# Antibody recognition of an acidic surface on a YhcH/YjgK/YiaL family protein

An exposed protein surface rich in carboxylates poses an awkward chemical problem: a binder must cover its scattered nonpolar side chains without stripping water from charges it cannot satisfy. Here that surface belonged to a bacterial YhcH/YjgK/YiaL family protein, and the binder was an antibody Fv. All structures and outcomes were computed, and none was confirmed by experiment.

Target sequence: MSLPGKGRINYAVVVILDSIEYSGKYEGLGPRIAAALRYLREKDFLDFAVGEYEIDGRDLYAIVADYNLKPLEDGRLEAHRRHIDVQFMARGGESMGFVLRGDQPVISEYDEEKDYALYGGASSLFRVDERMFAIFFPQDLHMPGIGDPAAEVRKVVVKVRV

Starting Fv: VH: EVQLVESGGGLVQPGGSLRLSCAASGFTNGIGGNHWVRQAPGKGLEWVAYIKPSLGITSYADSVKGRFTISADTSKNTAYLQMNSLRAEDTAVYYCARENFQYLIGGGGANFFDTNYWGQGTLVTVSS VL: DIQMTQSPSSLSASVGDRVTITCRASQSIFLGLAWYQQKPGKAPKLLIYSADKLQSGVPSRFSGSRSGTDFTLTISSLQPEDFATYYCQQLAILPYTFGQGTKVEIK

Predicted structure:
Amino acid sequence: MSLPGKGRINYAVVVILDSIEYSGKYEGLGPRIAAALRYLREKDFLDFAVGEYEIDGRDLYAIVADYNLKPLEDGRLEAHRRHIDVQFMARGGESMGFVLRGDQPVISEYDEEKDYALYGGASSLFRVDERMFAIFFPQDLHMPGIGDPAAEVRKVVVKVRV
Amino acid sequence: EVQLVESGGGLVQPGGSLRLSCAASGFTNGIGGNHWVRQAPGKGLEWVAYIKPSLGITSYADSVKGRFTISADTSKNTAYLQMNSLRAEDTAVYYCARENFQYLIGGGGANFFDTNYWGQGTLVTVSS
Amino acid sequence: DIQMTQSPSSLSASVGDRVTITCRASQSIFLGLAWYQQKPGKAPKLLIYSADKLQSGVPSRFSGSRSGTDFTLTISSLQPEDFATYYCQQLAILPYTFGQGTKVEIK
């Protein structure tokens, strides 16, 4: 029950990482995040094809993706300006990199149409197992899809307009 | 050149069994998602079953659930449809179709192209 | 299950006519819709994927569009080789259901 309150411990700062069954406690972050978490709890994404699905127009939509994981050296940090990412592992799990935006070198300049930029630099790795989700805000650089290239996963990313 | 070839159709009595095969060639790696679709004589298309072996996903139409089993042998790049307890209404040409899509992960989300390749079909006739 | 209501069930048209075929999904499938052409004795041929993307090798007279759960296949100027049966299929959520088909016949 008690949280560790110890200073000087270097943790990866992921704003939120939890099992989807415990997602209800995060619904206070806003109505679109609450709707995203309900959508992720209520749908069986093993029935979904890969593609995009609107929940509330372009303000709230889901991307269902199947892909093979990649080794760390192939990973790239990314961030978004207009959306919060709620990333959910529907089948399988992966490692993700995280670091707060600071003075990282820009590898690809911000793409206004696709709402992303790519960054270099180090990050902290953490595991997101099947049925877990992570929430990445615009200040959160994240590097998805890290793991054994022989493994394939299904991920759902809900894009929440800021 | 990408090819899908169905086999295993034929004449069978009601209550009998058949196993259809869908052999793929010209694809670079194992089985992506595979569909079975059937068409009864003079009728429209009916989706039957789906398998995505890498993710352990299977699904069946209500009309065949409990009687048909879809499976795959990724080392042979072949999907199968085991059809048990066959009925006259199962008489159809059975088509195999396979997902062929590309997408990118990262970099602002996935770009996705979803096209299916189809075989030429195999006839299953269920008749006394 | 998602029901795909396709209309009309058949139509007669002349070469050069503009032909419109519609499908309505019983719930949102966003862009998860494909259109197929089928000629007698042949496997279906993919024309349109992701609601409005033209498959490689398909003539540009074919186009697809979406408004909500309503999807339209348009043939801008019907050619002799276009007399066939057309199907929509939702490819969003299992089971991947088809419309009932539209037979396009020579007037």

Binder residues are marked HC (heavy chain) or LC (light chain) and numbered sequentially along each chain; unmarked residues belong to the target. Initially, CDR-H2 met Asp66, Arg91 and Glu152, CDR-H3 reached Val50, Tyr67 and Glu78, and the LC lay along the stretch from Asp47 to Glu54. Each candidate was built on the current lead, the best design up to that point.

## 1. HC Gly107Ser + LC Leu94Tyr

With HC Gly107Ser + LC Leu94Tyr in place, predicted binding was far weaker than for the starting design, which remained the lead. The pose shifted, and backbone hydrogen bonds from HC Gly107 to Glu78 and from LC Leu94 to Asp47 disappeared, although LC Tyr94 still rested against Asp47. Either larger side chain may have disturbed the backbone fit.

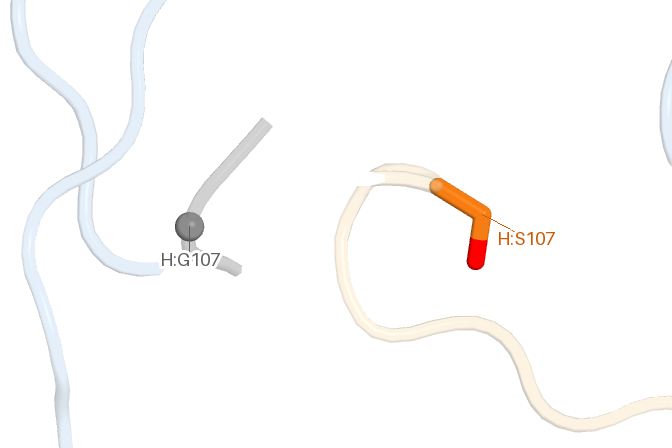
HC Gly107Ser, with the old binder laid onto the new pose and no target residue near enough to draw; close-ups show old side chains in gray, new ones in orange and target residues in blue. Dashes in these pictures mark polar contacts in a single prediction; the description keeps to bonds found in a majority of the models.

## 2. HC Leu104Asp

Once HC Leu104Asp was introduced, the Fv became a tighter predicted binder, and the candidate took the lead. Neither side chain at this CDR-H3 position held a steady target contact, but HC Phe112 gained packing against Gly51 and Glu52. Replacing an unengaged hydrophobic group may have helped the loop settle, though the contacts did not establish this.

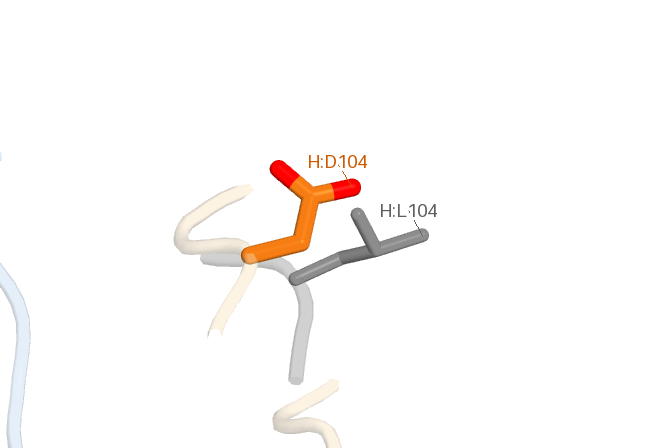
HC Leu104Asp, with no target residue near enough to draw.

## 3. HC Gly106Leu + HC Phe113Pro

The double mutant HC Gly106Leu + HC Phe113Pro was classed as enhancing predicted affinity and became the current lead. Where glycine had only grazed Glu78, HC Leu106 lay against Glu78, Tyr116 and Leu118, plausibly burying nonpolar surface. HC Pro113 settled against Ala49, which phenylalanine had merely brushed, and may have stiffened CDR-H3. HC Phe112 also reached Tyr53, while some contacts elsewhere lapsed. The contributions of the two swaps could not be separated.

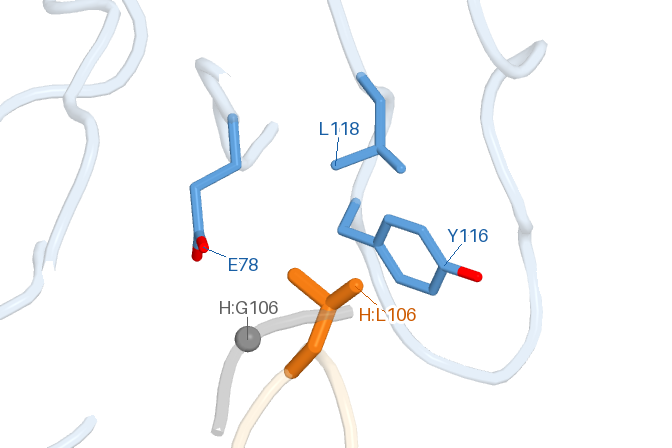
HC Gly106Leu beside target Glu78, Tyr116 and Leu118.

## 4. HC Leu55Trp + HC Gly56Lys

The next pair, HC Leu55Trp + HC Gly56Lys, greatly worsened predicted binding and was discarded. No reliable complex emerged. In the lead, HC Leu55 of CDR-H2 nestled among Asp66, Arg91, Glu152 and Val153, its backbone hydrogen-bonded to Arg91. Tryptophan may have fitted poorly there, or the lysine may have been repelled by Arg91.

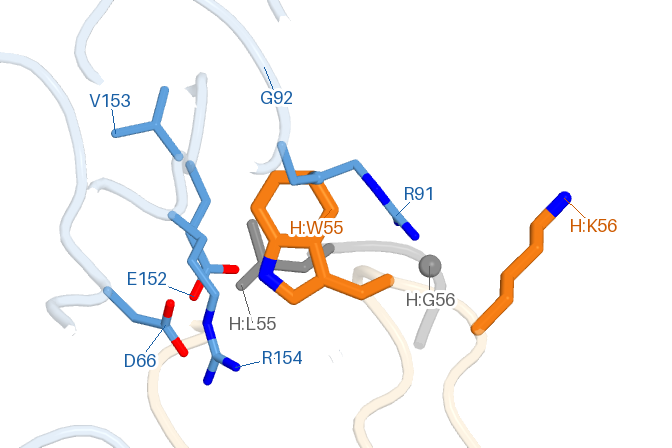
HC Leu55Trp + HC Gly56Lys near target Asp66, Arg91, Glu152 and Val153.

## 5. HC Gly108Asp + HC Ala110Val

With HC Gly108Asp + HC Ala110Val, modelled binding fell far below the lead's, and the pair was dropped. The placement of the Fv became uncertain. HC Gly108 had skimmed Glu52 and HC Ala110 had sat against Gly51, so charge repulsion and crowding were both plausible causes.

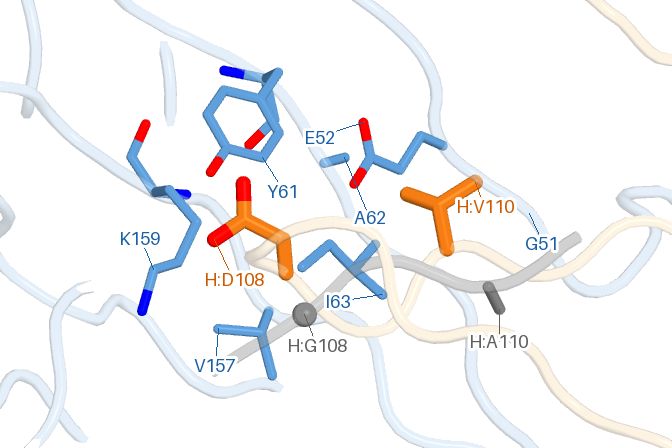
HC Gly108Asp + HC Ala110Val laid onto the earlier pose, near target Gly51, Glu52 and Ile63.

## 6. HC Gly108Asp

When HC Gly108Asp was introduced alone, the Fv became a much weaker predicted binder than the lead, which stood. The aspartate lost glycine's light touch on Glu52 and only brushed Ile63 and Lys159, while HC Tyr103 left Val50. This swap therefore sufficed for a large loss, perhaps through repulsion or reduced backbone freedom.

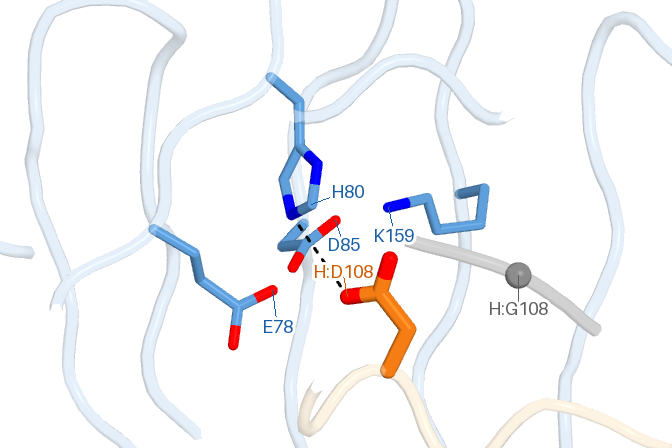
HC Gly108Asp near target Glu78, His80, Asp85 and Lys159, with the old binder laid onto the new pose.

## 7. HC Gly109Leu + HC Phe112Leu

HC Gly109Leu + HC Phe112Leu was classed as reducing predicted affinity and was not retained. HC Leu109 found Ile63, but HC Leu112 made only glancing contact where the phenyl ring had covered Gly51, Glu52 and Tyr53. HC Pro113 also left Ala49. The new hydrophobic contact apparently did not compensate for poorer packing along this strand.

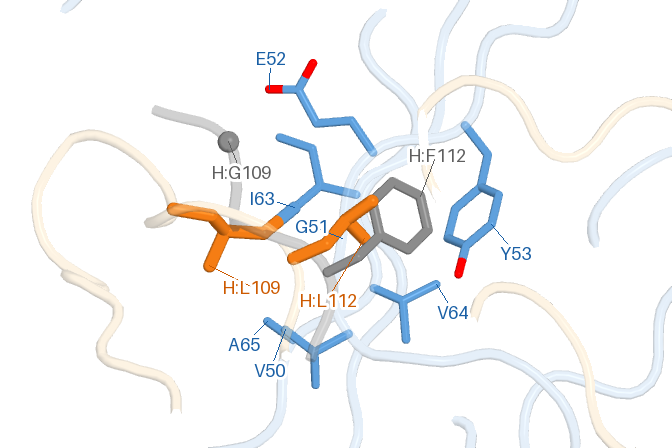
HC Gly109Leu + HC Phe112Leu near target Val50 to Tyr53 and Ile63.

## 8. HC Ile57Leu + HC Gly109Arg

The combination HC Ile57Leu + HC Gly109Arg sharply worsened predicted binding and was set aside. HC Leu57 preserved the contact with Leu46. HC Arg109 formed a salt bridge with Glu52, hydrogen-bonded to Tyr61 and lay against Ile63, but approached the like-charged Arg58. Repulsion, with lost packing at Val50, Glu78 and Ala49, may have outweighed these gains.

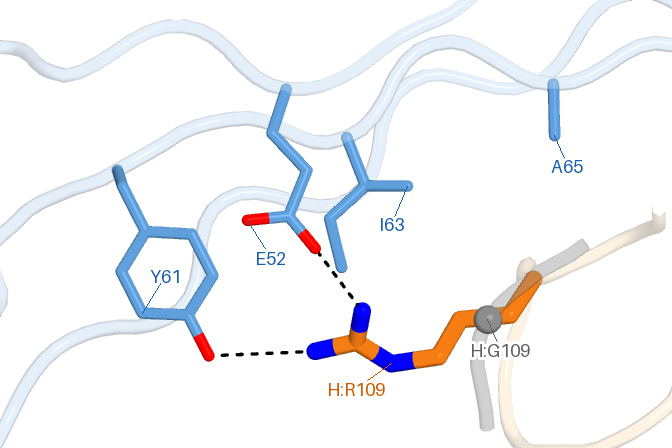
HC Gly109Arg near target Glu52, Tyr61 and Ile63, with the old binder laid onto the new pose.

## 9. HC Ser54Phe + LC Phe30Ser

With HC Ser54Phe + LC Phe30Ser present, computed binding was far weaker, leaving the lead unchanged. Phenylalanine could not reproduce the hydrogen bond from HC Ser54 to Glu152, and HC Lys52 lost its salt bridge to that residue. In CDR-L1, LC Phe30 had covered Tyr53 and Glu54; in the shifted pose, its replacement met Asp74 and Arg76. Anchors on both chains thus seemed to have given way.

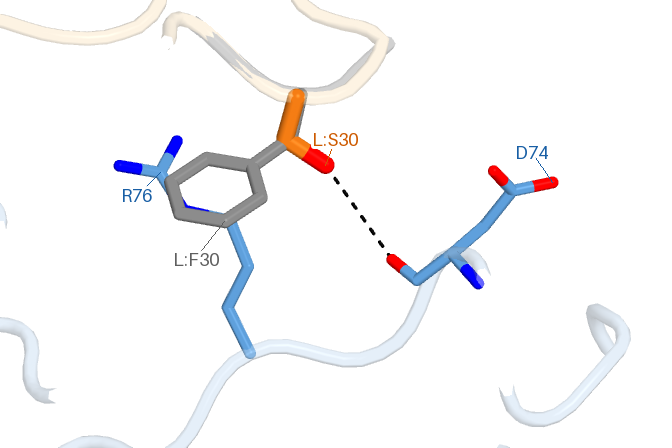
LC Phe30Ser near target Asp74 and Arg76, with the old binder laid onto the new pose.

## 10. HC Leu55Asn + HC Phe112Tyr

Once HC Leu55Asn + HC Phe112Tyr was introduced, the Fv became a far weaker predicted binder, and both swaps were abandoned. No trustworthy pose was found. Asparagine may have lacked the nonpolar surface that leucine presented to Val153 and its neighbours, or the added hydroxyl may have suited the Gly51 to Tyr53 strand poorly.

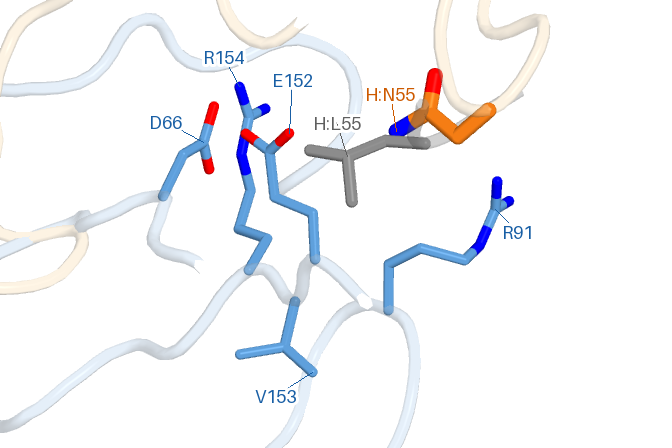
HC Leu55Asn laid onto the earlier pose, among target Asp66, Arg91, Glu152 and Val153.

## 11. HC Leu106Ile + LC Tyr96His

HC Leu106Ile + LC Tyr96His was classed as strongly reducing predicted affinity and went no further. Isoleucine, which branches closer to the backbone, kept Tyr116 but lost Glu78 and Leu118. In CDR-L3, the smaller histidine gave up the contact with Ala49. Either loss of packing could have contributed.

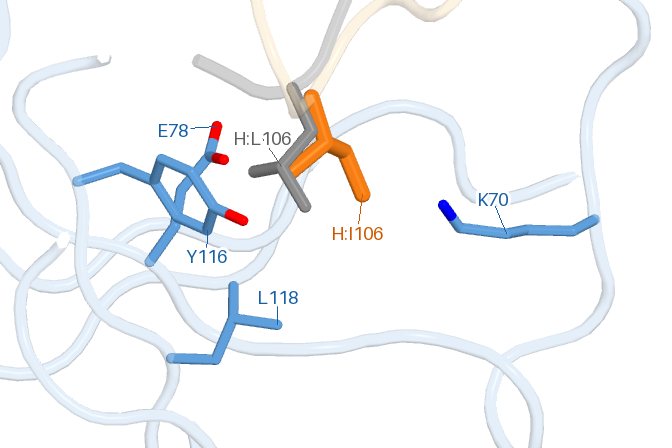
HC Leu106Ile near target Lys70, Glu78, Tyr116 and Leu118.

## 12. HC Leu55Ile + HC Gly107Asp

Pairing HC Leu55Ile + HC Gly107Asp greatly worsened predicted binding, so the lead was kept. With no dependable pose, contacts could not explain the result. Isoleucine may have mismatched the niche beside Arg91 and Val153, or aspartate may have constrained CDR-H3 where glycine had grazed Lys114.

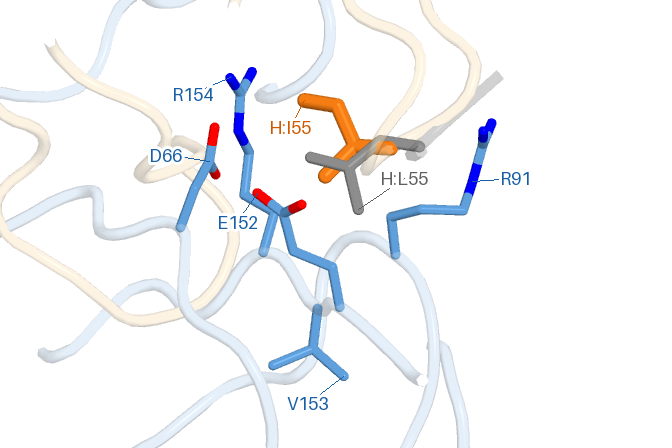
HC Leu55Ile laid onto the earlier pose, among target Asp66, Arg91, Glu152 and Val153.

## 13. HC Ser54Glu + HC Tyr103Lys

With HC Ser54Glu + HC Tyr103Lys in place, predicted binding was about the same as for the lead, which was retained. HC Glu54 still lay against Glu152 but exchanged a hydrogen bond for a like-charge encounter. HC Lys103 lost tyrosine's packing on Val50 and Asp66, and HC Leu106 left Glu78. The contacts did not explain why these changes were tolerated.

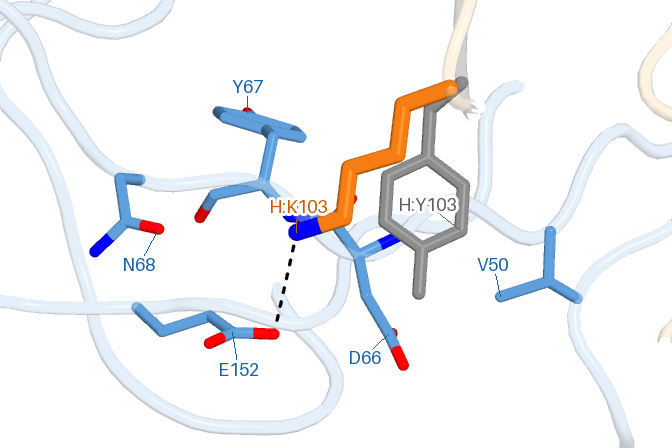
HC Tyr103Lys near target Val50, Asp66 and Tyr67.

## 14. HC Phe112Asn + LC Tyr96Ile

After HC Phe112Asn + LC Tyr96Ile was introduced, the Fv became a much weaker modelled binder, and the candidate was rejected. Neither replacement engaged the target steadily. Removing both rings probably stripped too much packing from Ala49 and the adjoining strand, despite new LC contacts with Phe48, Glu52 and Tyr53.

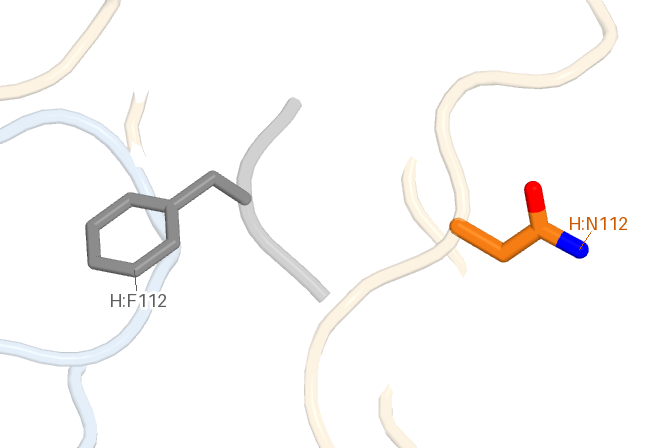
HC Phe112Asn, with the old binder laid onto the new pose and no target residue near enough to draw.

## 15. HC Gly107Arg + HC Phe112Met

HC Gly107Arg + HC Phe112Met was classed as lowering predicted affinity and was not carried forward. The arginine only skimmed Glu78 and Tyr116, forming no salt bridge, and HC Leu106 lost Tyr116. Methionine retained Gly51 and Tyr53 but not Glu52, suggesting that a flexible chain only partly replaced the flat ring.

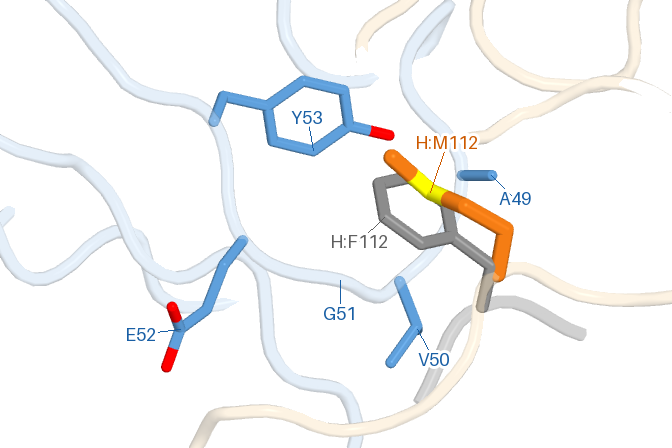
HC Phe112Met beside target Ala49 to Tyr53.

## 16. HC Leu106Pro

The single swap HC Leu106Pro greatly worsened predicted binding and did not displace the lead. Proline kept Tyr116 and Leu118 but lost Glu78, and the pose moved. Despite a new backbone hydrogen bond from HC Gln102 to Asn68, HC Asp104 approached the like-charged Glu78, and packing on Leu46, Val50 and Tyr53 was lost. The constrained backbone probably redirected the loop.

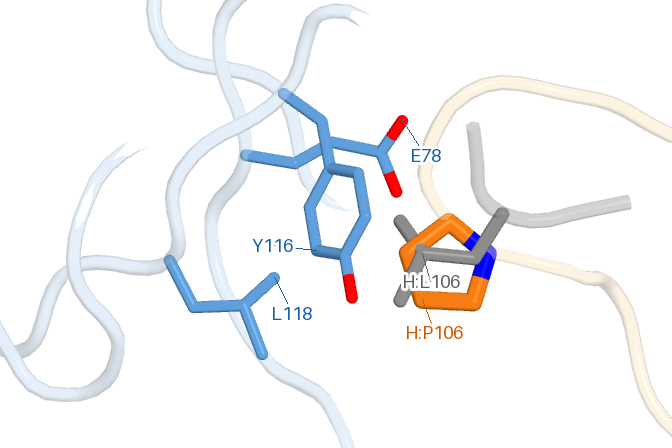
HC Leu106Pro beside target Glu78, Tyr116 and Leu118.

## The resulting design

The best design was candidate 3, carrying HC Leu104Asp + HC Gly106Leu + HC Phe113Pro. It was predicted to bind far better than the starting Fv, with a confidently modelled interface in which HC Asp104 formed a salt bridge with Lys114.

Final Fv: VH: EVQLVESGGGLVQPGGSLRLSCAASGFTNGIGGNHWVRQAPGKGLEWVAYIKPSLGITSYADSVKGRFTISADTSKNTAYLQMNSLRAEDTAVYYCARENFQYDILGGGANFPDTNYWGQGTLVTVSS VL: DIQMTQSPSSLSASVGDRVTITCRASQSIFLGLAWYQQKPGKAPKLLIYSADKLQSGVPSRFSGSRSGTDFTLTISSLQPEDFATYYCQQLAILPYTFGQGTKVEIK

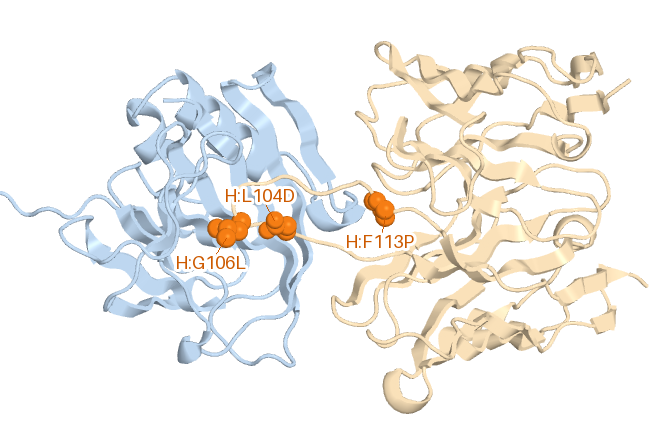
The final complex, with the target in pale blue, the binder in pale orange and side chains that differ from the start as orange spheres.

## What the target asked of a binder

The predictions favored closely fitted nonpolar side chains: HC Leu55 beside Val153, HC Leu106 against Tyr116 and Leu118, and HC Pro113 on Ala49. They also favored aromatic rings at HC Phe112, LC Phe30 and LC Tyr96, along the stretch from Ala49 to Glu54. Because most swaps came in pairs, these preferences remained largely inferences.

Polar support came from HC Lys52 pairing with Asp66 and Glu152, HC Asp104 with Lys114, and the backbones of LC Ala92 and LC Leu94 with Ala49 and Asp47. HC Ser54 and HC Tyr103 appeared more negotiable, having tolerated one joint replacement.

The clearest swaps to avoid, each predicted to be damaging alone, were HC Leu106Pro and HC Gly108Asp. More broadly, every candidate that replaced HC Leu55, HC Phe112, LC Tyr96 or a glycine from HC 107 to 109 lost predicted affinity, even when it gained a salt bridge.